At the center of this binding site is I5, a strand isoleucine of the target, the DUF503 domain-containing protein from bacteria. Around it lay more hydrophobic surface, from V3, L53, V56 and L89, while E9, R87 and E91 brought charge to the edges. The binder was a 66-residue minibinder. In the starting design, its M34, F49, A50, L53 and L59 all touched target I5, and its R58 formed a salt bridge with target E91. Structures and outcomes alike were computed, not measured: each change in binding reflects how a structure prediction model rated the variant's interface.

Target: MLVAICQIEMLIIDSHSLKDKRSVVKSLKERIRQKFNVSIAEVAENDHHSLALLGVAIVSNNKRHLEQIFTKILTFIEQDGRVEIVRQLFELG

Starting design: MDEYEVTADRDEDEDGNPVYAVRVLRDGKVVQTMTIPLDNPDNEKAAKFAARLYREGRLLIYDSRR

Modelled complex:
């Protein structure tokens, strides 16, 4: 059993409040969970109204599957248009 | 010295659902939490891996209080 921990740092475009950020992040988390059937690991970030850090936990017996899911999630987030990905981390264990 | 303590414990989310909470602390205060749902029992292994990654300095830590 292989596990992957991913962090995706996102800039919420035109966000000026924590409420704006929270709304976009909640929407993205739910859509990702439904589309990819992955476990979303939420990483709380309270003080910046435009930056968010999303965590994703993926478990599989197949390394290629872990890598493919991560790439598809990144593409999905980019196509949403409400955020810009600033940094990504993928750690396979 | 950048000294973060990392804990990993079973907990509940805001709705009472079981989670594994991986917490990063500085000076006894939580600065970041990664909450991993336990709807998949394999996620306990993922949570322990995340805790190790935090201890090794391989994950991002947002410490806005500094």
């Amino acid at each position: 059993m292989l596990v992957a921990i991913c962090q995706i740092e996102m800039l919420i475009i035109d966000s000026h409040s924590l409420k704006d950020k929270r709304s976009v992040v909640k929407s993205l988390k739910e859509r990702i969970r439904q589309k990819f059937n992955v476990s979303i690991a939420e990483v709380a970030e309270n003080d910046h109204h435009s930056l968010a850090l999303l965590g994703v936990a993926i478990v599989s017996n197949n390394k290629r599957h872990l890598e493919q899911i991560f790439t598809k999630i990144l593409t999905f987030i980019e196509q949403d248009g409400r955020v810009e990905i600033v940094r990504q981390l993928f750690e396979l264990g | 010295m950048d000294e973060y303590e990392v804990t990993a414990d079973r907990d509940e989310d805001e709705d009472g659902n079981p989670v594994y909470a991986v917490r990063v602390l500085r000076d006894g205060k939580v600065v970041q939490t990664m909450t991993i749902p336990l709807d998949n029992p394999d996620n306990e292994k993922a949570a322990k891996f995340a805790a190790r990654l935090y201890r090794e300095g391989r994950l991002l830590i947002y410490d806005s209080r500094r």

## Variant 1: M34→W/D42→G/L60→I/Y62→R

The first template was the starting design. Its M34, on strand 3, touched target I5 and A41, and D42, in a loop, lay against target M1 and V59. In another loop, L60 made a backbone H-bond to target Q7 and contacted L53, R87 and L89, while Y62 hydrogen-bonded to target E9 and rested on E9 and L53.

The variant is predicted to bind more tightly, and it became the template. W34 now reached target I5, V43, G55 and V56, and I60 kept all of L60's contacts. R62 formed a salt bridge with target E9, though close to the like charge of R87. G42 made only slight contact. The larger aromatic surface of W34 probably helped, but the four replacements were not separated.

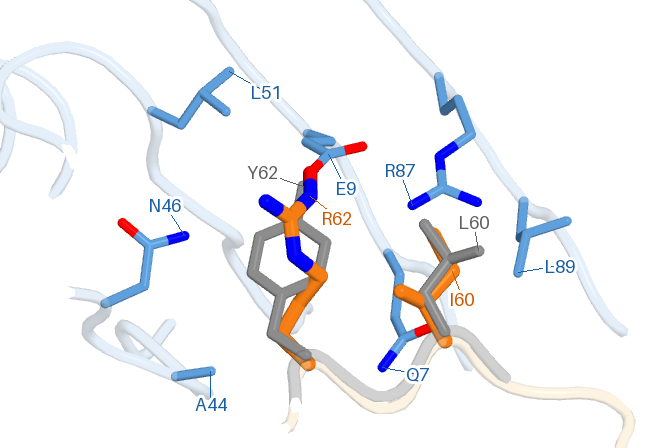
Y62→R and L60→I near target E9, A44, R87 and L89, with the old side chains in gray, the new ones in orange and the target's residues in blue. Throughout, dashed lines are the polar contacts of just the one model drawn; a bond that most other predictions lack is treated as absent in the text.

## Variant 2: L59→E/I60→K/R62→G

These replacements fell along one binder loop. L59 touched target I5 and Q7; I60 held its backbone H-bond to target Q7 and sat against L53, R87 and L89; R62 paired with target E9.

The calculation strongly disfavored this variant, so the template stayed as it was. The model could not place the altered loop reliably, leaving no new contacts to interpret. One plausible contributor is K60, which would bring positive charge toward target R87.

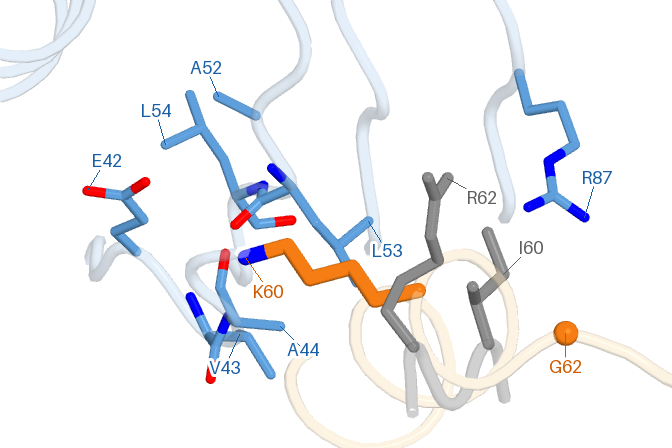
I60→K and R62→G laid onto the earlier design's pose, near target V43, A44, L53 and R87.

## Variant 3: N40→M/K45→Q/F49→Y

N40, in a loop, had no lasting contact with the target. On helix 1, the side chain of K45 hydrogen-bonded to the backbone of target M1 and touched V3, and F49 covered target V3, I5, E91, L92 and G93.

Predicted affinity was essentially unchanged, and the template was kept. Q45 preserved both of K45's contacts. Y49 held the same surface as F49 and added an H-bond to the backbone of target L92, while M40 only grazed N37. Tyrosine probably fit because it keeps the aromatic ring and adds a polar hydroxyl.

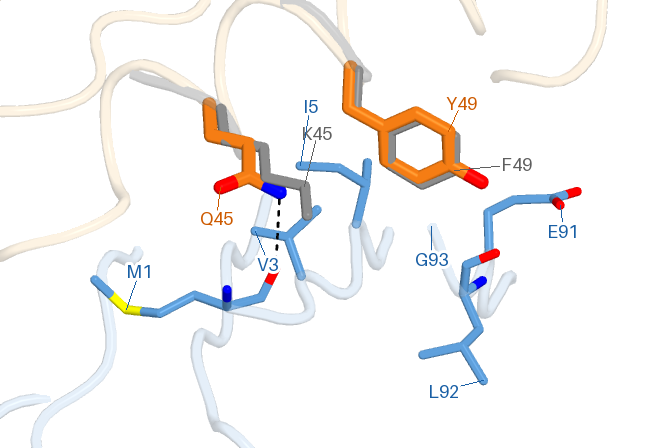
F49→Y and K45→Q beside target M1, V3, I5, E91 and L92.

## Variant 4: Q32→M/K45→P/F49→L/L53→W

The template still carried K45 and F49, with the contacts just described. Q32, on strand 3, touched target A44, and the binder's L53, on helix 1, contacted target I5 and E91.

This variant ranked far lower and was not carried forward. L49 kept only target V3 from F49's broad footprint. W53 moved onto E91, L92 and G93, losing I5, and the neighboring A50 lost I5 as well. P45 touched M1 without the former H-bond, while M32 gained V43. The likeliest reading is that leucine, lacking an aromatic ring, covered too little at position 49, though the other changes may have contributed.

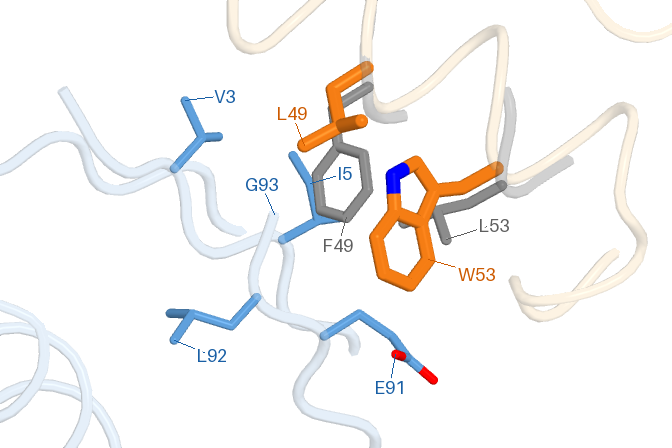
F49→L and L53→W around target V3, I5, E91, L92 and G93.

## Variant 5: M1→S/N43→A/F49→Y

The binder's own M1 had no steady contact with the target, and N43, at helix 1, made only a slight one with V59. F49 again covered target V3, I5, E91, L92 and G93.

Here the calculation favored the change, and this variant became the template. Y49 kept I5, E91, L92 and G93 and hydrogen-bonded to the backbone of L92 and G93, although its contact with V3 was gone. S1 and A43 made no steady contact. The tyrosine hydroxyl offers a reasonable explanation, but no variant tested it apart from the other two replacements.

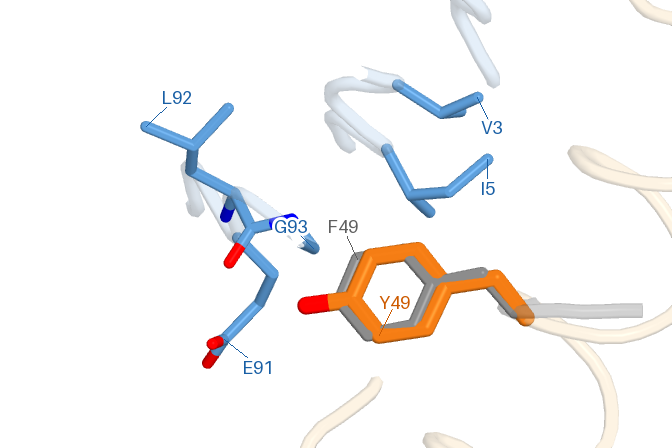
F49→Y against target V3, I5, E91, L92 and G93.

## Variant 6: G42→N/Y49→A/A50→G

G42 lay lightly near target M1 and V59. Y49 had the contacts and H-bonds just gained, and A50, next to it on helix 1, rested on target I5.

Predicted affinity fell sharply, and the template stood. No trustworthy arrangement of the interface emerged. Y49→A removed a whole aromatic side chain, which may account for much of the loss, but N42 and G50 cannot be excluded.

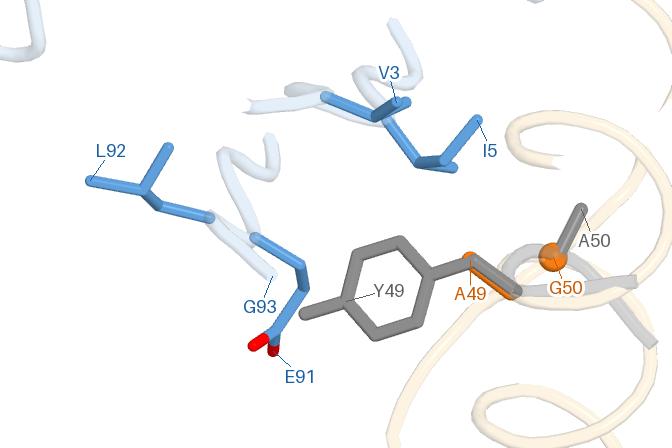
Y49→A and A50→G laid onto the earlier design's pose, near target I5, E91, L92 and G93.

## Variant 7: T33→P/A50→P/Y54→G

T33, on strand 3, paired backbone to backbone with target V43. On helix 1, A50 sat on target I5 and Y54 hydrogen-bonded to target Q7.

The variant is predicted to bind much more weakly, and it was set aside. Its position on the target was too uncertain to read contacts from. Proline lacks the backbone N–H of other residues and fits poorly within strands and helices, so the two prolines may have disturbed the binder's structure as well as its interface.

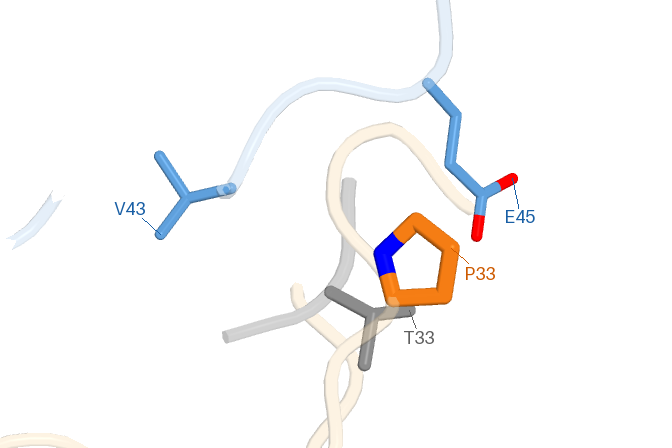
T33→P laid onto the earlier design's pose, beside target V43 and E45.

## Variant 8: P41→V/K45→Y/R58→H

P41, in a loop, had no steady contact. K45 still hydrogen-bonded to the backbone of target M1 and touched V3, and R58, in the loop after helix 1, held its salt bridge with target E91.

It ranked far lower, leaving the template unchanged. The model gave no dependable view of the new side chains. Histidine is often neutral, so H58 was probably a weaker partner for E91 than arginine, though Y45 and V41 changed alongside it.

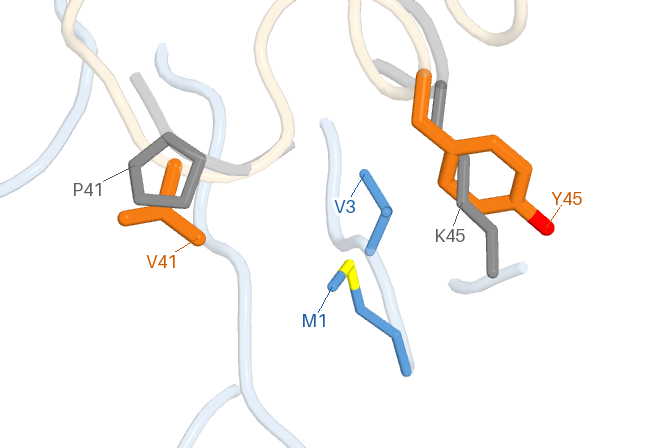
K45→Y and P41→V near target M1 and V3.

## Variant 9: Q32→L/A50→W/R62→H

Q32 touched target V43 and A44, and A50 sat on I5. R62 formed its salt bridge with target E9 and also contacted A44, L51 and L53.

The calculation disfavored this variant by a wide margin, and it was dropped. Again the predicted placement was unreliable. Tryptophan is far larger than alanine, so W50 may not have fit beside I5, but the loss cannot be assigned to it alone.

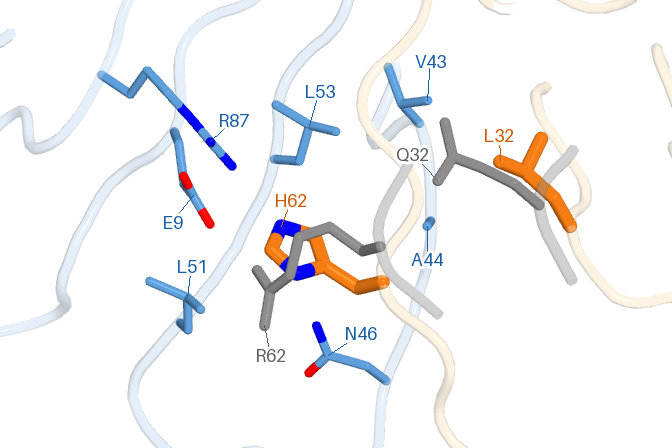
R62→H and Q32→L near target E9, V43, A44, L51 and L53.

## Variant 10: A21→V/W34→Y/Y49→F

A21, on strand 2, had no steady contact. W34 covered target I5, V43, G55 and V56, and Y49 lay on I5, E91, L92 and G93 with H-bonds to the backbone of L92 and G93.

Predicted binding dropped steeply, and the template held. The new interface could not be resolved with confidence. Tyrosine has a smaller ring system than tryptophan, so lost coverage at position 34 is one possible cause. F49 had served in an earlier template, which makes Y49→F an unlikely sole explanation.

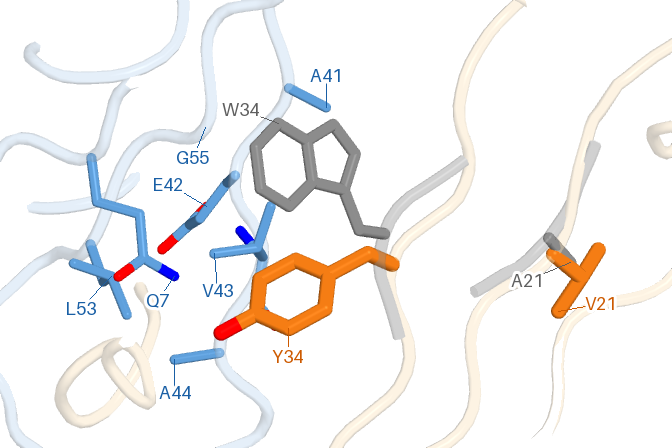
W34→Y and A21→V laid onto the earlier design's pose, near target Q7, V43, A44 and G55.

## Variant 11: A46→Q/Y49→L/R58→M/L59→S

A46, on helix 1, brushed target V3, I5 and A57. Y49 kept its place over I5 and E91, R58 its salt bridge with E91, and L59 its contact with I5 and Q7.

The result was a much lower rank, with nothing carried forward. No credible set of contacts replaced the old ones. With S59, a small polar side chain took the place of a hydrophobic one beside I5, a plausible loss among several.

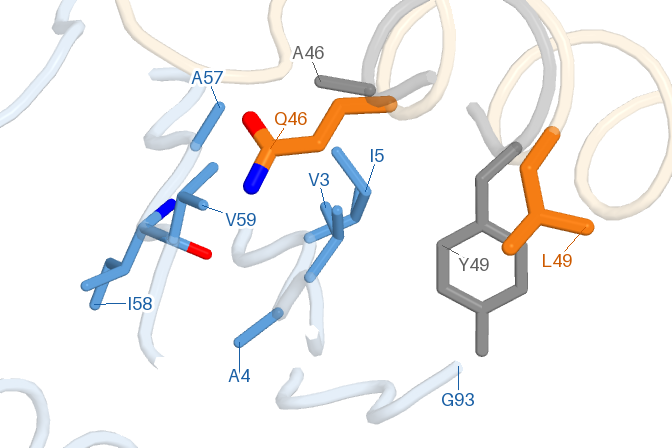
Y49→L and A46→Q laid onto the earlier design's pose, near target V3, I5, A57 and G93.

## Variant 12: I36→N/N40→T/Y49→H/S64→Q

I36, on strand 3, lightly met target S39 and A57; N40 grazed S39; S64, in the C-terminal loop, grazed N46. Y49 remained the broad contact on I5, E91, L92 and G93.

This variant is predicted to bind far more weakly, so the template was retained. Its interface was not confidently modeled. Histidine has a smaller, more polar ring than tyrosine and may have covered the site less well, but the other replacements were not tested separately.

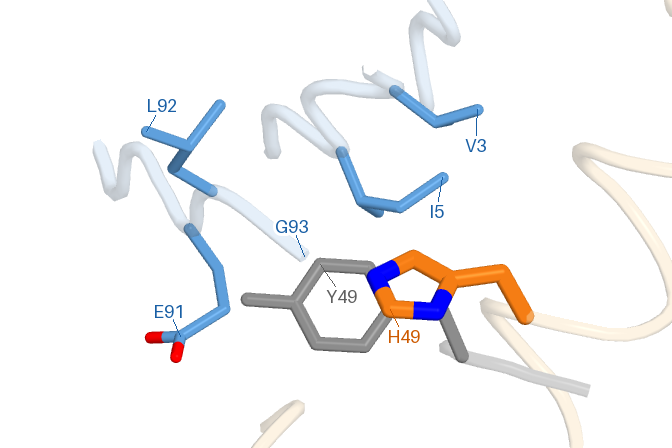
Y49→H beside target V3, I5, E91, L92 and G93.

## Variant 13: W34→E/N40→Q/I60→L

W34 covered target I5, V43, G55 and V56. N40 grazed S39, and I60 combined its backbone H-bond to Q7 with contacts to L53, R87 and L89.

Predicted affinity fell by a large margin, and the template survived. E34 made only slight contact with target A41, G55 and V56. By contrast, Q40 gained an H-bond to S39, and L60 kept I60's contacts while adding Q7. The loss therefore probably lay with E34, whose negative charge suits a hydrophobic patch poorly.

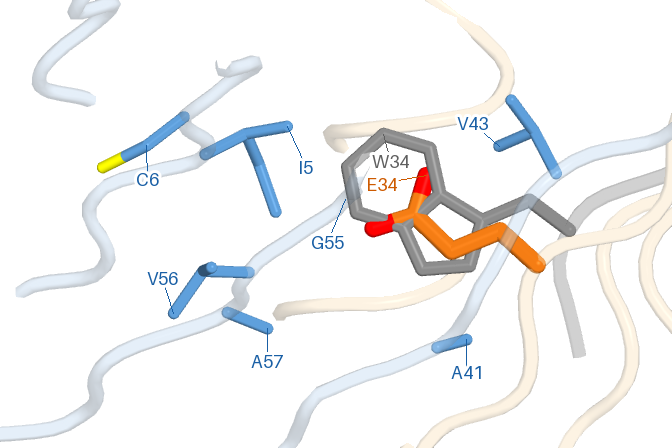
W34→E over target I5, V43, G55 and V56.

## Variant 14: D2→P/N40→M/K45→Q

D2, near the binder's N-terminus, had no steady contact, and N40 still only grazed S39. K45 hydrogen-bonded to the backbone of target M1 and touched V3.

This one ranked higher and replaced the template. M40 now covered target S39, A57 and V59, and Q45 repeated K45's contacts. W34 also gained Q7, while R62 lost L53. M40's added hydrophobic contact is a likely contributor. P2 touched nothing, so the contacts do not show what it did.

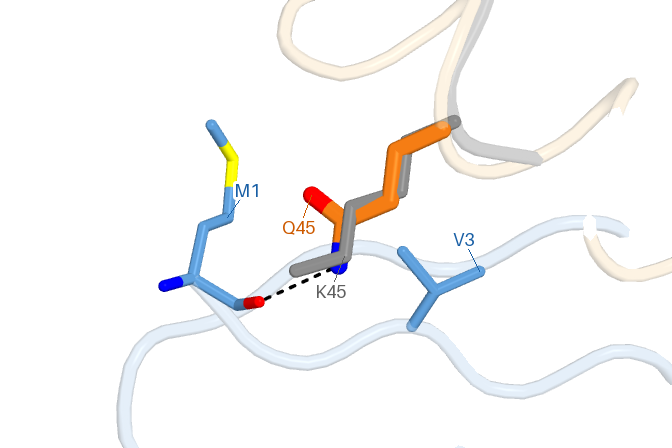
K45→Q beside target M1 and V3.

## Variant 15: W34→Q/Q45→Y/L59→I

W34 now spanned target I5, Q7, V43, G55 and V56. Q45 hydrogen-bonded to the backbone of M1 and touched V3, and L59 contacted I5 and Q7.

The calculation came down heavily against this variant, and the template remained. Q34 kept only V43. Y45 touched M1 and V3 without the H-bond, and I59 exchanged I5 for L89. Elsewhere, Y49 lost E91 and Y54 lost its H-bond to Q7. Glutamine's smaller, polar side chain probably could not replace tryptophan's hydrophobic coverage, although the other two changes also cost contacts.

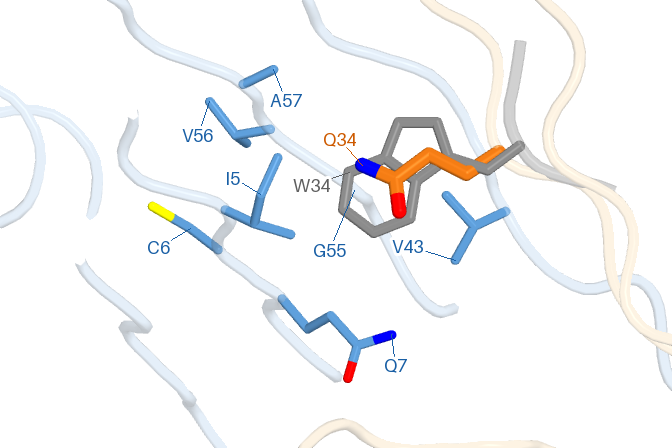
W34→Q over target I5, Q7, V43, G55 and V56.

## Variant 16: P41→T/A46→V/Y54→I

P41 lightly met target M1 and V59, A46 brushed V3, I5 and A57, and Y54 hydrogen-bonded to target Q7.

Predicted binding weakened greatly, and the variant was rejected. I54 made no steady contact, V46 settled on V3, and T41 behaved much like P41. Q32 picked up an H-bond to Q7 but lost A44. Isoleucine's side chain cannot form H-bonds, so the loss at position 54 is the clearest candidate, though not an isolated one.

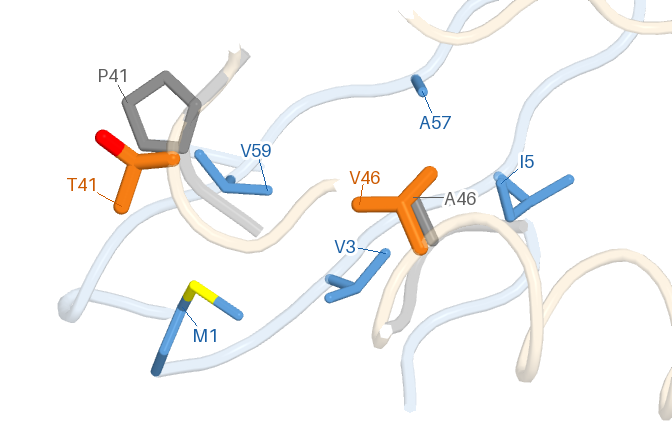
A46→V and P41→T near target M1, V3, I5, A57 and V59.

## What this target wants from a binder

The best design overall was variant 14, predicted to bind far more tightly than the starting design.

Final design: SPEYEVTADRDEDEDGNPVYAVRVLRDGKVVQTWTIPLDMPGAEQAAKYAARLYREGRLIIRDSRR

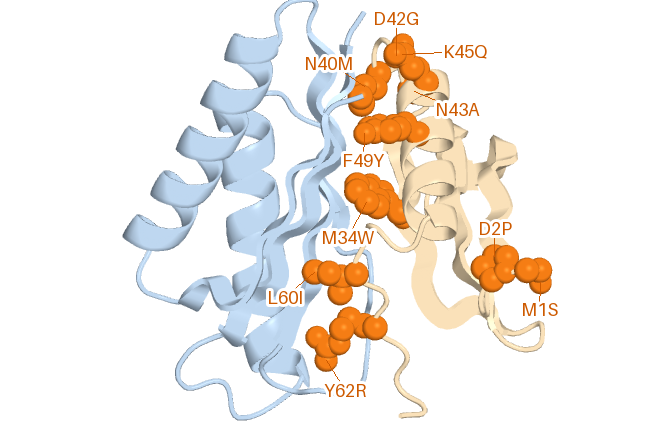
The whole final complex, with the target in pale blue, the binder in pale orange and the side chains that differ from the start as orange spheres.

The predictions favor broad hydrophobic coverage of target I5 and its neighbors. At binder position 34 they favor tryptophan; tyrosine, glutamate and glutamine all appeared in much weaker variants. Position 49 favors an aromatic side chain, with tyrosine adding H-bonds to the target's backbone; phenylalanine also served, while alanine, leucine and histidine accompanied large losses. A small alanine at position 50 and leucines at 53 and 59 complete this surface.

Around it, polar groups need matching partners. The predictions favor arginine at 58 facing target E91, arginine at 62 facing E9, and tyrosine at 54 reaching Q7. At 45, lysine or glutamine can hold the backbone of target M1. Position 60 suits isoleucine or leucine, and methionine at 40 may add useful contact.

What to avoid is charge or lost bulk at 34, lost aromaticity at 49, and proline at 33 or 50. Most of these warnings come from replacements made together, so they are leads rather than isolated effects; the case against glutamate at 34 is among the clearest.